Interviewer: The target is a molybdenum cofactor biosynthesis protein from Verrucomicrobiota.

Its sequence is: MCVRKPIETLAIYVSEGHNFRGHHGGVPGTHPIIECESAELVAGKGIVGDRYFGFKEDYKAQVTFFDQAVHNEVCREFGAGLLPLGYRRNVLLSGVDLNTLIGKQFAIDGMVFQGTEECVPCHWMNDAMAHGVEDFLKGRGGLRTKVIEGGTLRVGPGTIEILGSE

The starting minibinder is: GLTRAERIIRSRAAPLQQFPISFDDPELREFMRRARQALARGDFDEAARQAQRAFAKAEEMNDPKYYPQAGQVFLFVSEARSLARRQRQ

The two are predicted to dock like this:
């Protein structure tokens, strides 16, 4: 049975390469996180211009999503003004519980994704966001996906259609 | 009133202005003071440039007590650059 409902893409983030930590002696900030109004998605590869585009065959995290509602909870617990690009997910989305999409195909405005697994929070979030964020996000760190049918993803209101298990 | 682009810039700049970054190192504090000053006047390129200097110094020092702040400054730089791009469009 298909479930169809409104959602909103609140932000799209990409990064062309490795960031600052772990590159002692390197040029700081050479691969900033870039916020985009739209992104080109290519089936089997991910987001054009993102560091994981075409990373490897059948990669489970071609596009990653984060839930705006979860970000709101982080702000309530750890303080206003935290920047959601610090989660290092590609798409900030509202209107759907991302964990319900694990193991399912879903469409956003005609682009089709396969939810593969949760994005497990990592220790780095304690540095980038706030101390304790990693533990706070356990079980709700976001969604890893594969792109099944590509297109142009745009910031703004849209529709999700849940197509069921693969 | 404000255009859509101006509303987006304002809504994204406000959290950045409040983003909590502090250093006990005088030079790092000065770079961030300059970055925030530039941000307050809407000079997002200069805000990013000064914050990048703070990031570079924090990385050069490689002192574990600054690792969280260096990560926060990196996010500041990234957001300021995004705002600069939007402003040029």
């Amino acid at each position: 049975m298909c479930v169809r409902k409104p959602i909103e893409t609140l932000a799209i983030y990409v990064s062309e390469g490795h960031n600052f930590r772990g590159h002692h002696g390197g040029v700081p900030g050479t691969h900033p996180i870039i916020e985009c109004e739209s992104a080109e998605l290519v089936a089997g590869k991910g987001i054009v211009g993102d560091r994981y585009f075409g990373f490897k065959e059948d990669y489970k995290a071609q596009v990653t999503f984060f839930d705006q509602a979860v970000h709101n909870e982080v702000c309530r617990e750890f303080g206003a003004g935290l920047l959601p690009l610090g989660y290092r997910r590609n798409v900030l989305l509202s209107g759907v519980d991302l964990n319900t999409l694990i193991g399912k195909q879903f469409a956003i405005d005609g682009m089709v994704f396969q939810g593969t697994e949760e994005c497990v929070p990592c220790h780095w979030m304690n540095d980038a966001m706030a101390h304790g964020v990693e533990d706070f996000l356990k079980g709700r760190g976001g969604l890893r996906t594969k792109v099944i049918e590509g297109g142009t993803l745009r910031v703004g209101p849209g529709t999700i259609e849940i197509l069921g298990s693969e | 009133g404000l255009t859509r682009a101006e509303r987006i810039i304002r809504s994204r700049a406000a959290p950045l202005q409040q983003f909590p970054i502090s250093f006990d190192d005088p030079e790092l504090r000065e770079f961030m003071r300059r970055a925030r000053q530039a941000l307050a006047r809407g000079d997002f390129d200069e805000a990013a440039r000064q914050a990048q200097r703070a990031f570079a110094k924090a990385e050069e020092m490689n002192d574990p007590k600054y690792y969280p702040q260096a990560g926060q400054v990196f996010l500041f730089v990234s957001e300021a650059r995004s705002l600069a791009r939007r402003q040029r469009q």

Designer: Structures and binding changes alike come from a prediction model and its scoring of the interface, not from lab measurements.

Interviewer: The first edit is F19L, in a binder loop where the phenylalanine rests against the target's L82 and L83. What happens?

Designer: Predicted affinity falls, and the model cannot place the binder with confidence. Leucine is still hydrophobic, so those target leucines may need the larger, flatter surface of a ring.

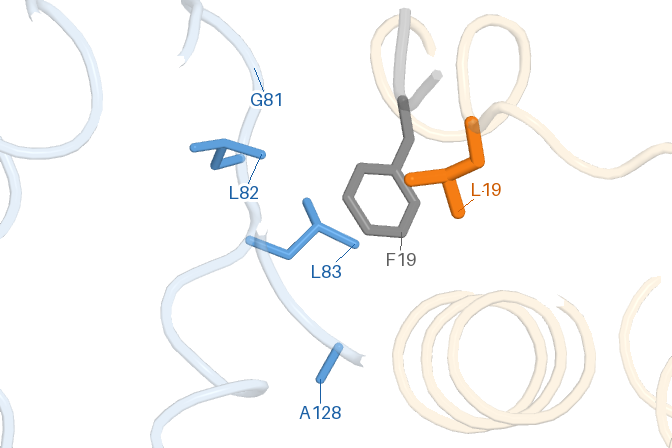
F19L is shown with the old side chain in gray, the new one in orange, and target residues G81, L82, L83 and A128 in blue. Throughout, dashed lines are the polar contacts of just the one model drawn; the text goes by what most predictions agree on, which may be fewer bonds.

Interviewer: What about P68A, in the binder's fourth helix? The proline only grazes the target's D127.

Designer: That design is less likely to bind, by the model. No reliable arrangement emerges, and so faint a contact hardly explains the loss. Proline's constraint on the backbone may matter here.

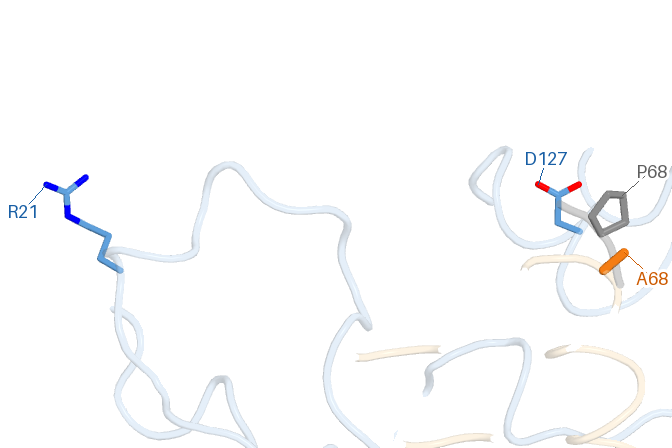
P68A is shown beside target residues R21 and D127.

Interviewer: Further along that helix, R86 forms salt bridges with the target's E35 and E37. How does R86L fare?

Designer: It is inferior by the score, and its placement is uncertain. Leucine cannot pair with glutamate, so the edit probably removes a useful attraction to this acidic patch.

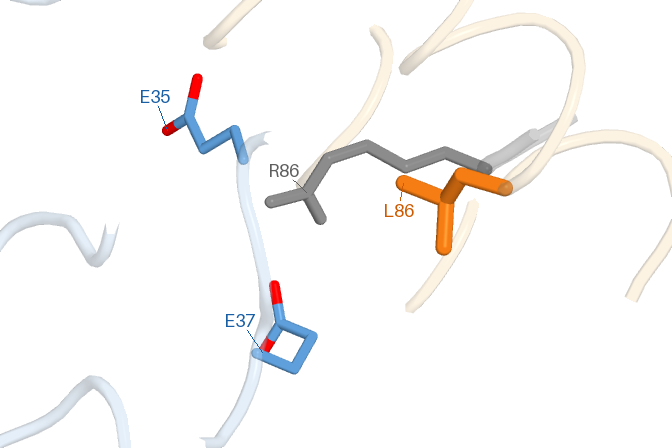
R86L is shown with target residues E35 and E37.

Interviewer: The next design combines A56K and F76S. In the binder's third helix, A56 has no consistent target contact, while F76 in the fourth brushes the target's L83.

Designer: Predicted affinity falls. The model settles on no trustworthy complex, and I cannot separate the edits. Either adding a long, charged side chain or removing an aromatic one could disturb the binder's own packing.

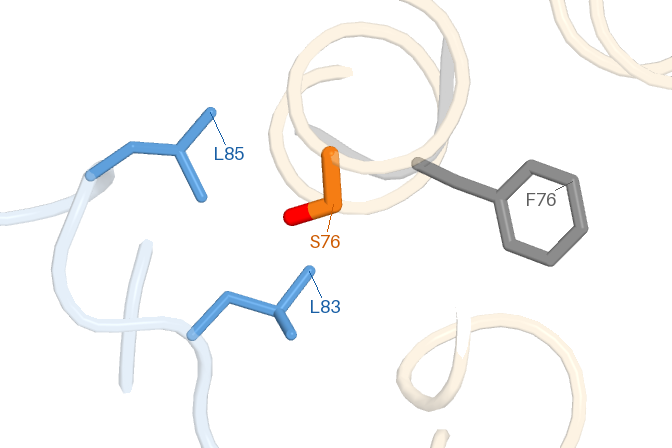
F76S is shown with target residues L83 and L85, with the variant laid onto the earlier design's pose.

Interviewer: And P68E, replacing the proline that lightly touches the target's D127?

Designer: By the model, binding is less likely, again with no dependable geometry. Repulsion from that aspartate is possible, but neutral alanine also does worse, so losing proline is the simpler explanation.

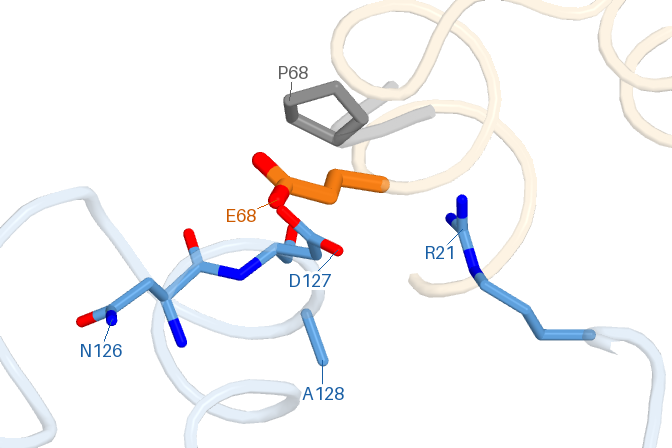
P68E is overlaid on the earlier design's pose, near target residues R21, N126, D127 and A128.

Interviewer: Q72, in the binder's fourth helix, lies against the target's A128. What does Q72K do?

Designer: Predicted affinity rises, and this becomes the baseline. The lysine only skims the target's D127, A128 and M129. Elsewhere, binder S82 gains a hydrogen bond to target E35, while binder F74 loses contact with target F20. A positive charge near the aspartate may help, though no salt bridge appears.

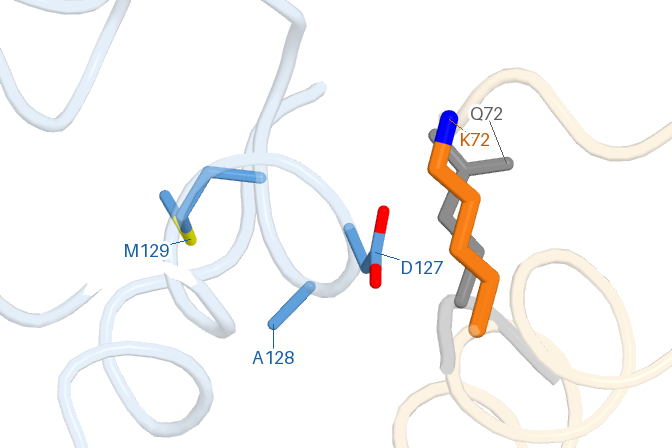
Q72K is shown beside target residues D127, A128 and M129.

Interviewer: In this baseline, binder P68 sits against the target's D127. How does P68S compare?

Designer: It is inferior by the score. Serine keeps the contact and even hydrogen-bonds to that aspartate's backbone. Binder F74 regains target F20, but binder S82 loses its new bond to target E35. With alanine, glutamate and serine all doing worse, I suspect proline's rigidity helps position the helix.

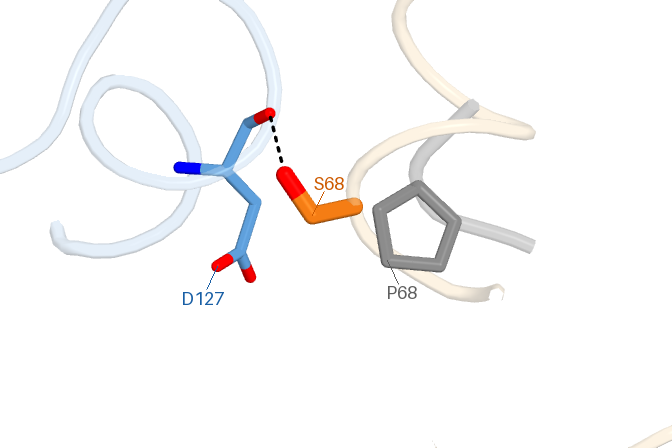
P68S is shown next to target residue D127.

Interviewer: Also in the fourth helix, E79 touches the target's L83 and lies near its similarly charged E35. What comes of E79Q?

Designer: Predicted affinity rises sharply, and the edit joins the baseline. Glutamine hydrogen-bonds to target E35, probably turning a repulsion into an attraction with little change in size. Binder R12 now also packs against E35 and bonds to the backbone of target L10, while binder R4 gains a salt bridge to target E37. Binder S82 gives up a hydrogen bond to E35.

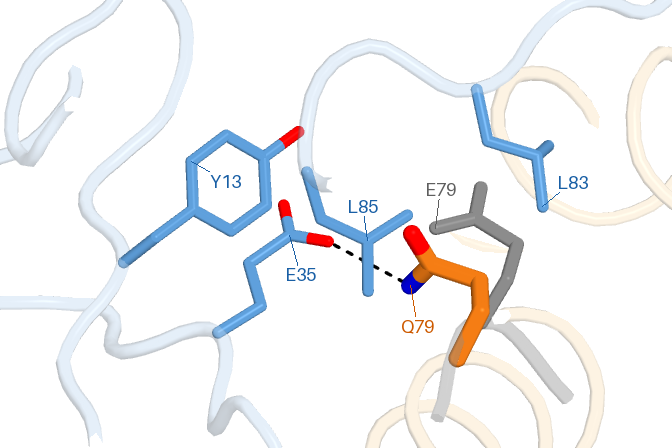
E79Q is shown among target residues Y13, E35, L83 and L85.

Interviewer: L75, on the same helix, nestles against the target's L85, G86 and A128. What about L75I?

Designer: That design is far less likely to bind, by the model. Isoleucine keeps those partners and adds target L83, and contacts appear further along the helix. However, binder L16 loses target L83, and binder P68 loses target D127. Isoleucine branches closer to the backbone, which may change how the helix seats.

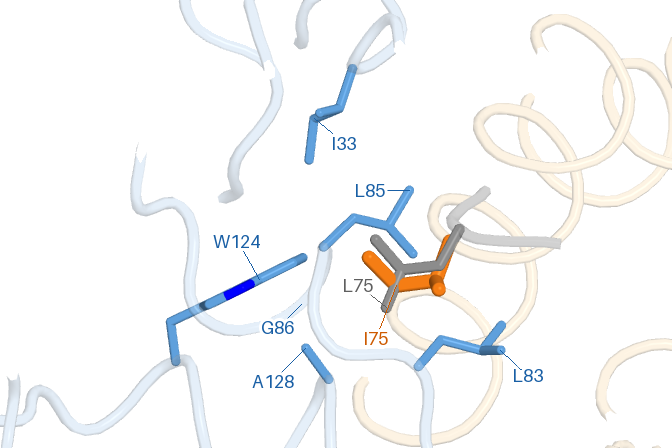
L75I is shown with target residues I33, L83, L85, G86, W124 and A128.

Interviewer: In the binder's first helix, R4 has that salt bridge to the target's E37. What does R4S do?

Designer: Predicted affinity is about the same, so the baseline keeps arginine. Serine makes no lasting target contact, which suggests that this salt bridge contributes little.

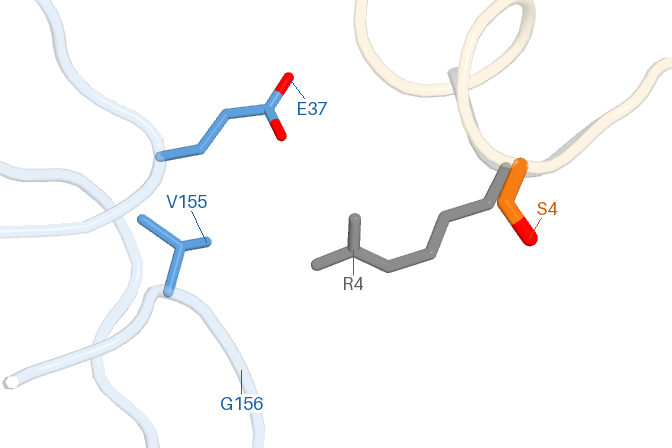
R4S is shown with target residues E37, V155 and G156.

Interviewer: Y67, in the binder's fourth helix, lies along the target's loop at G25, G26 and V27. How does Y67E fare?

Designer: It is roughly level by the score and is not kept. Glutamate instead leans on the target's R21 and forms a salt bridge with it, while binder F55 loses target V27. The new charge pair may offset the lost packing.

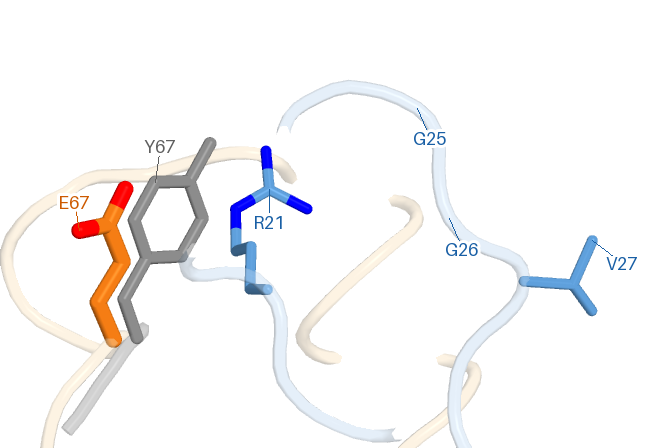
Y67E is shown beside target residues R21, G25, G26 and V27.

Interviewer: A turn along the helix, G71 scarcely reaches the target's P28 and W124. What happens with G71I?

Designer: The design is more likely to bind, by the model, and becomes the baseline. Isoleucine fits against the target's F20, P28, W124, D127 and A128. It probably fills a largely hydrophobic space that glycine leaves empty, and replacing flexible glycine may also steady the helix.

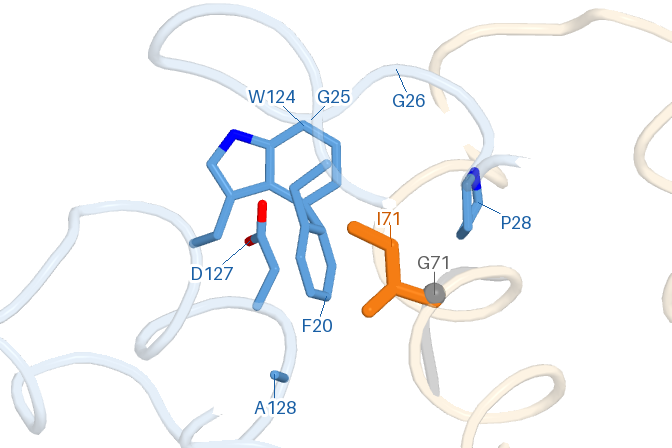
G71I is shown among target residues F20, G25, G26, P28, W124, D127 and A128.

Interviewer: And F55L, in the third helix, where the ring rests on the target's P28?

Designer: Predicted affinity holds about steady, and phenylalanine stays. Leucine makes only glancing contact with target V27 and P28, while binder A70 picks up V27. The ring seems more dispensable here than at binder position 19.

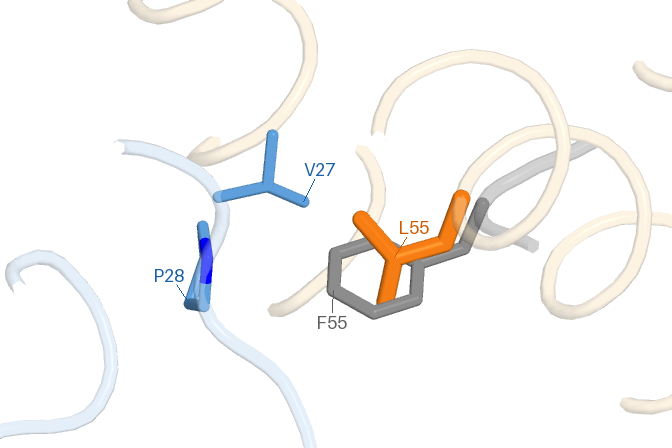
F55L is shown with target residues V27 and P28.

Interviewer: Next come P15D and R81Q together. P15, in the binder's first helix, touches the target's G81, and R81 in the fourth has no regular target partner.

Designer: The pair is superior by the score, and both enter the baseline. Aspartate keeps the contact with target G81, and glutamine just reaches target P32. Binder R4 gains a salt bridge to target E8, while binder Q18 and R86 settle against target A80 and E37, respectively. These adjustments may explain the gain, but neither edit can be credited alone.

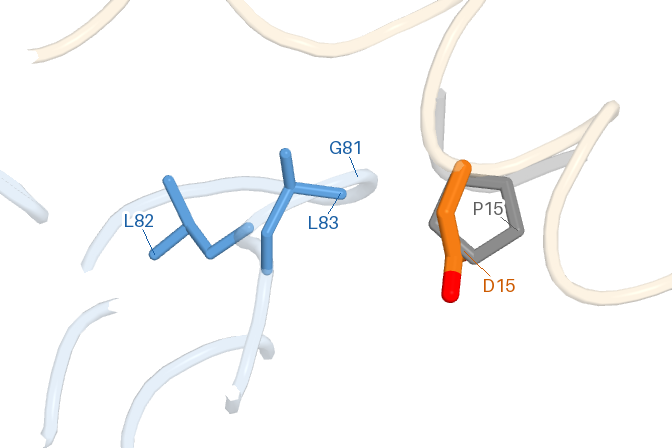
P15D is shown beside target residues G81, L82 and L83.

Interviewer: What about R12K with R86N? In the first helix, R12 bonds to the backbone of target L10 and meets target E35 through packing and a salt bridge. Binder R86 pairs with target E35 and E37.

Designer: Predicted affinity falls. Lysine keeps the salt bridge but loses the backbone bond and packing, and asparagine has no steady hold on the target. Either edit could be responsible, although the result agrees with R86L in suggesting that position 86 needs its charge and reach.

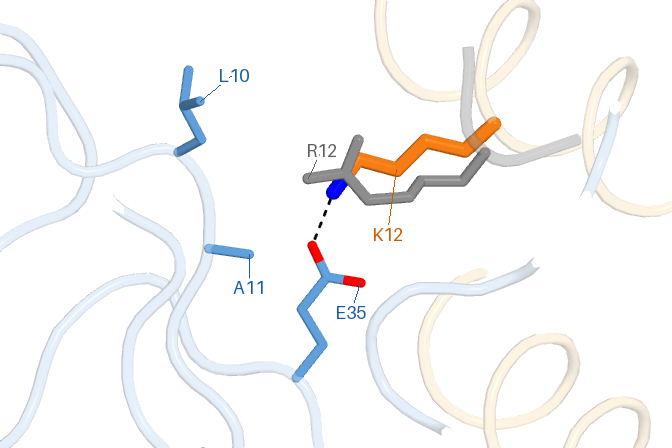
R12K is shown with target residues L10, A11 and E35.

Interviewer: P20, in a binder loop, sits against the target's L82. How does P20E compare?

Designer: It is far inferior by the score. Glutamate finds no stable partner, the binder shifts, and its R12 loses hold of target L10 and E35. Proline probably both shapes the loop and suits the nonpolar leucine better than a charge does.

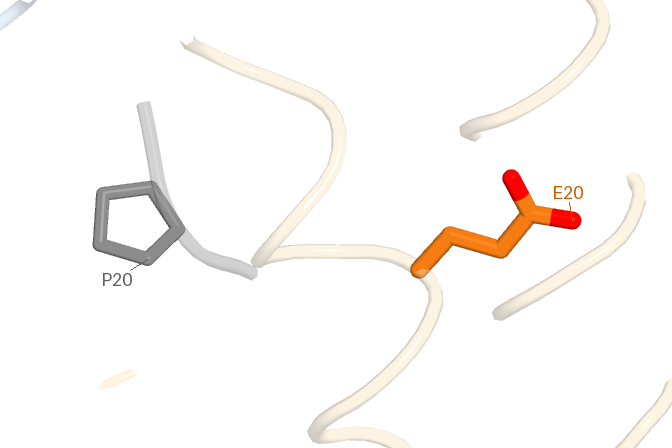
P20E is shown with the old binder laid onto the new pose and no target residue close enough to be drawn.

Interviewer: And R12Y, replacing the arginine that engages the target's E35 and the backbone of its L10?

Designer: By the model, binding is much less likely. Tyrosine touches and hydrogen-bonds to E35, but the salt bridge and backbone bond disappear. Binder Q79 also loses its contacts with target E35 and L85. Arginine's charged tip, which can donate hydrogen bonds in several directions, seems to organize this region in a way neither tyrosine nor lysine reproduces.

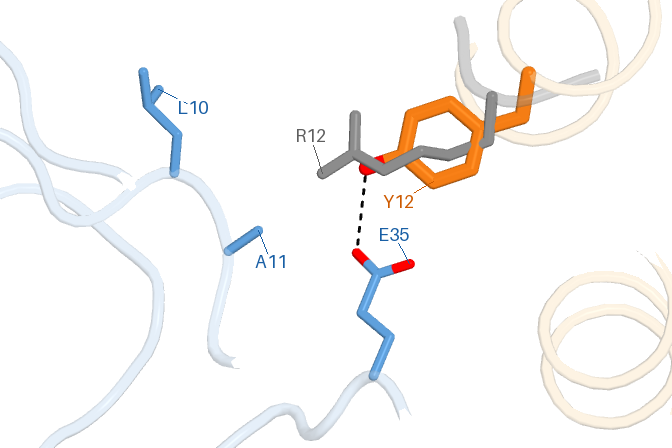
R12Y is shown beside target residues L10, A11 and E35.

Interviewer: Which design is best overall?

Designer: The one carrying Q72K, E79Q, G71I, P15D and R81Q. Its predicted affinity is far above the starting design's, and its interface is modelled with confidence.

Its sequence is: GLTRAERIIRSRAADLQQFPISFDDPELREFMRRARQALARGDFDEAARQAQRAFAKAEEMNDPKYYPQAIKVFLFVSQAQSLARRQRQ

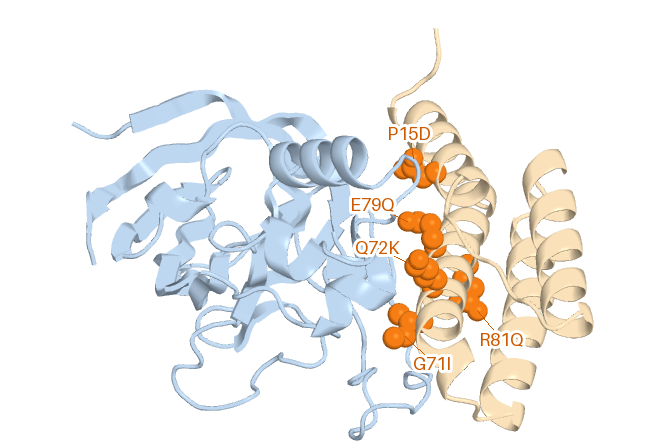
The whole final complex is shown with the target in pale blue, the binder in pale orange, and side chains that differ from the start as orange spheres.

Interviewer: So what does this target want from a binder?

Designer: The predictions favor a fourth helix with a well-fitted hydrophobic face. That means isoleucine at 71 against the target's P28 and W124, and leucine at 75 against its L85, G86 and A128. Binder F74 and S78 also meet the target around I33, though no edit tests them. Lysine is preferred to glutamine at binder position 72, and the binder's F19 and P20 supply nonpolar rings at the target's L82 and L83 loop.

Around the target's acidic E35 and E37, the predictions favor arginines at binder positions 12 and 86, with a neutral hydrogen-bonding side chain at 79. Binder positions 4, 55 and 67 tolerate the edits tried, while D15 and Q81 are supported only as a pair.

The predictions argue against an acid at binder position 79, a smaller side chain at 19, branching near the backbone at 75, and replacing the prolines at 20 or 68, even when the substitute offers an extra contact.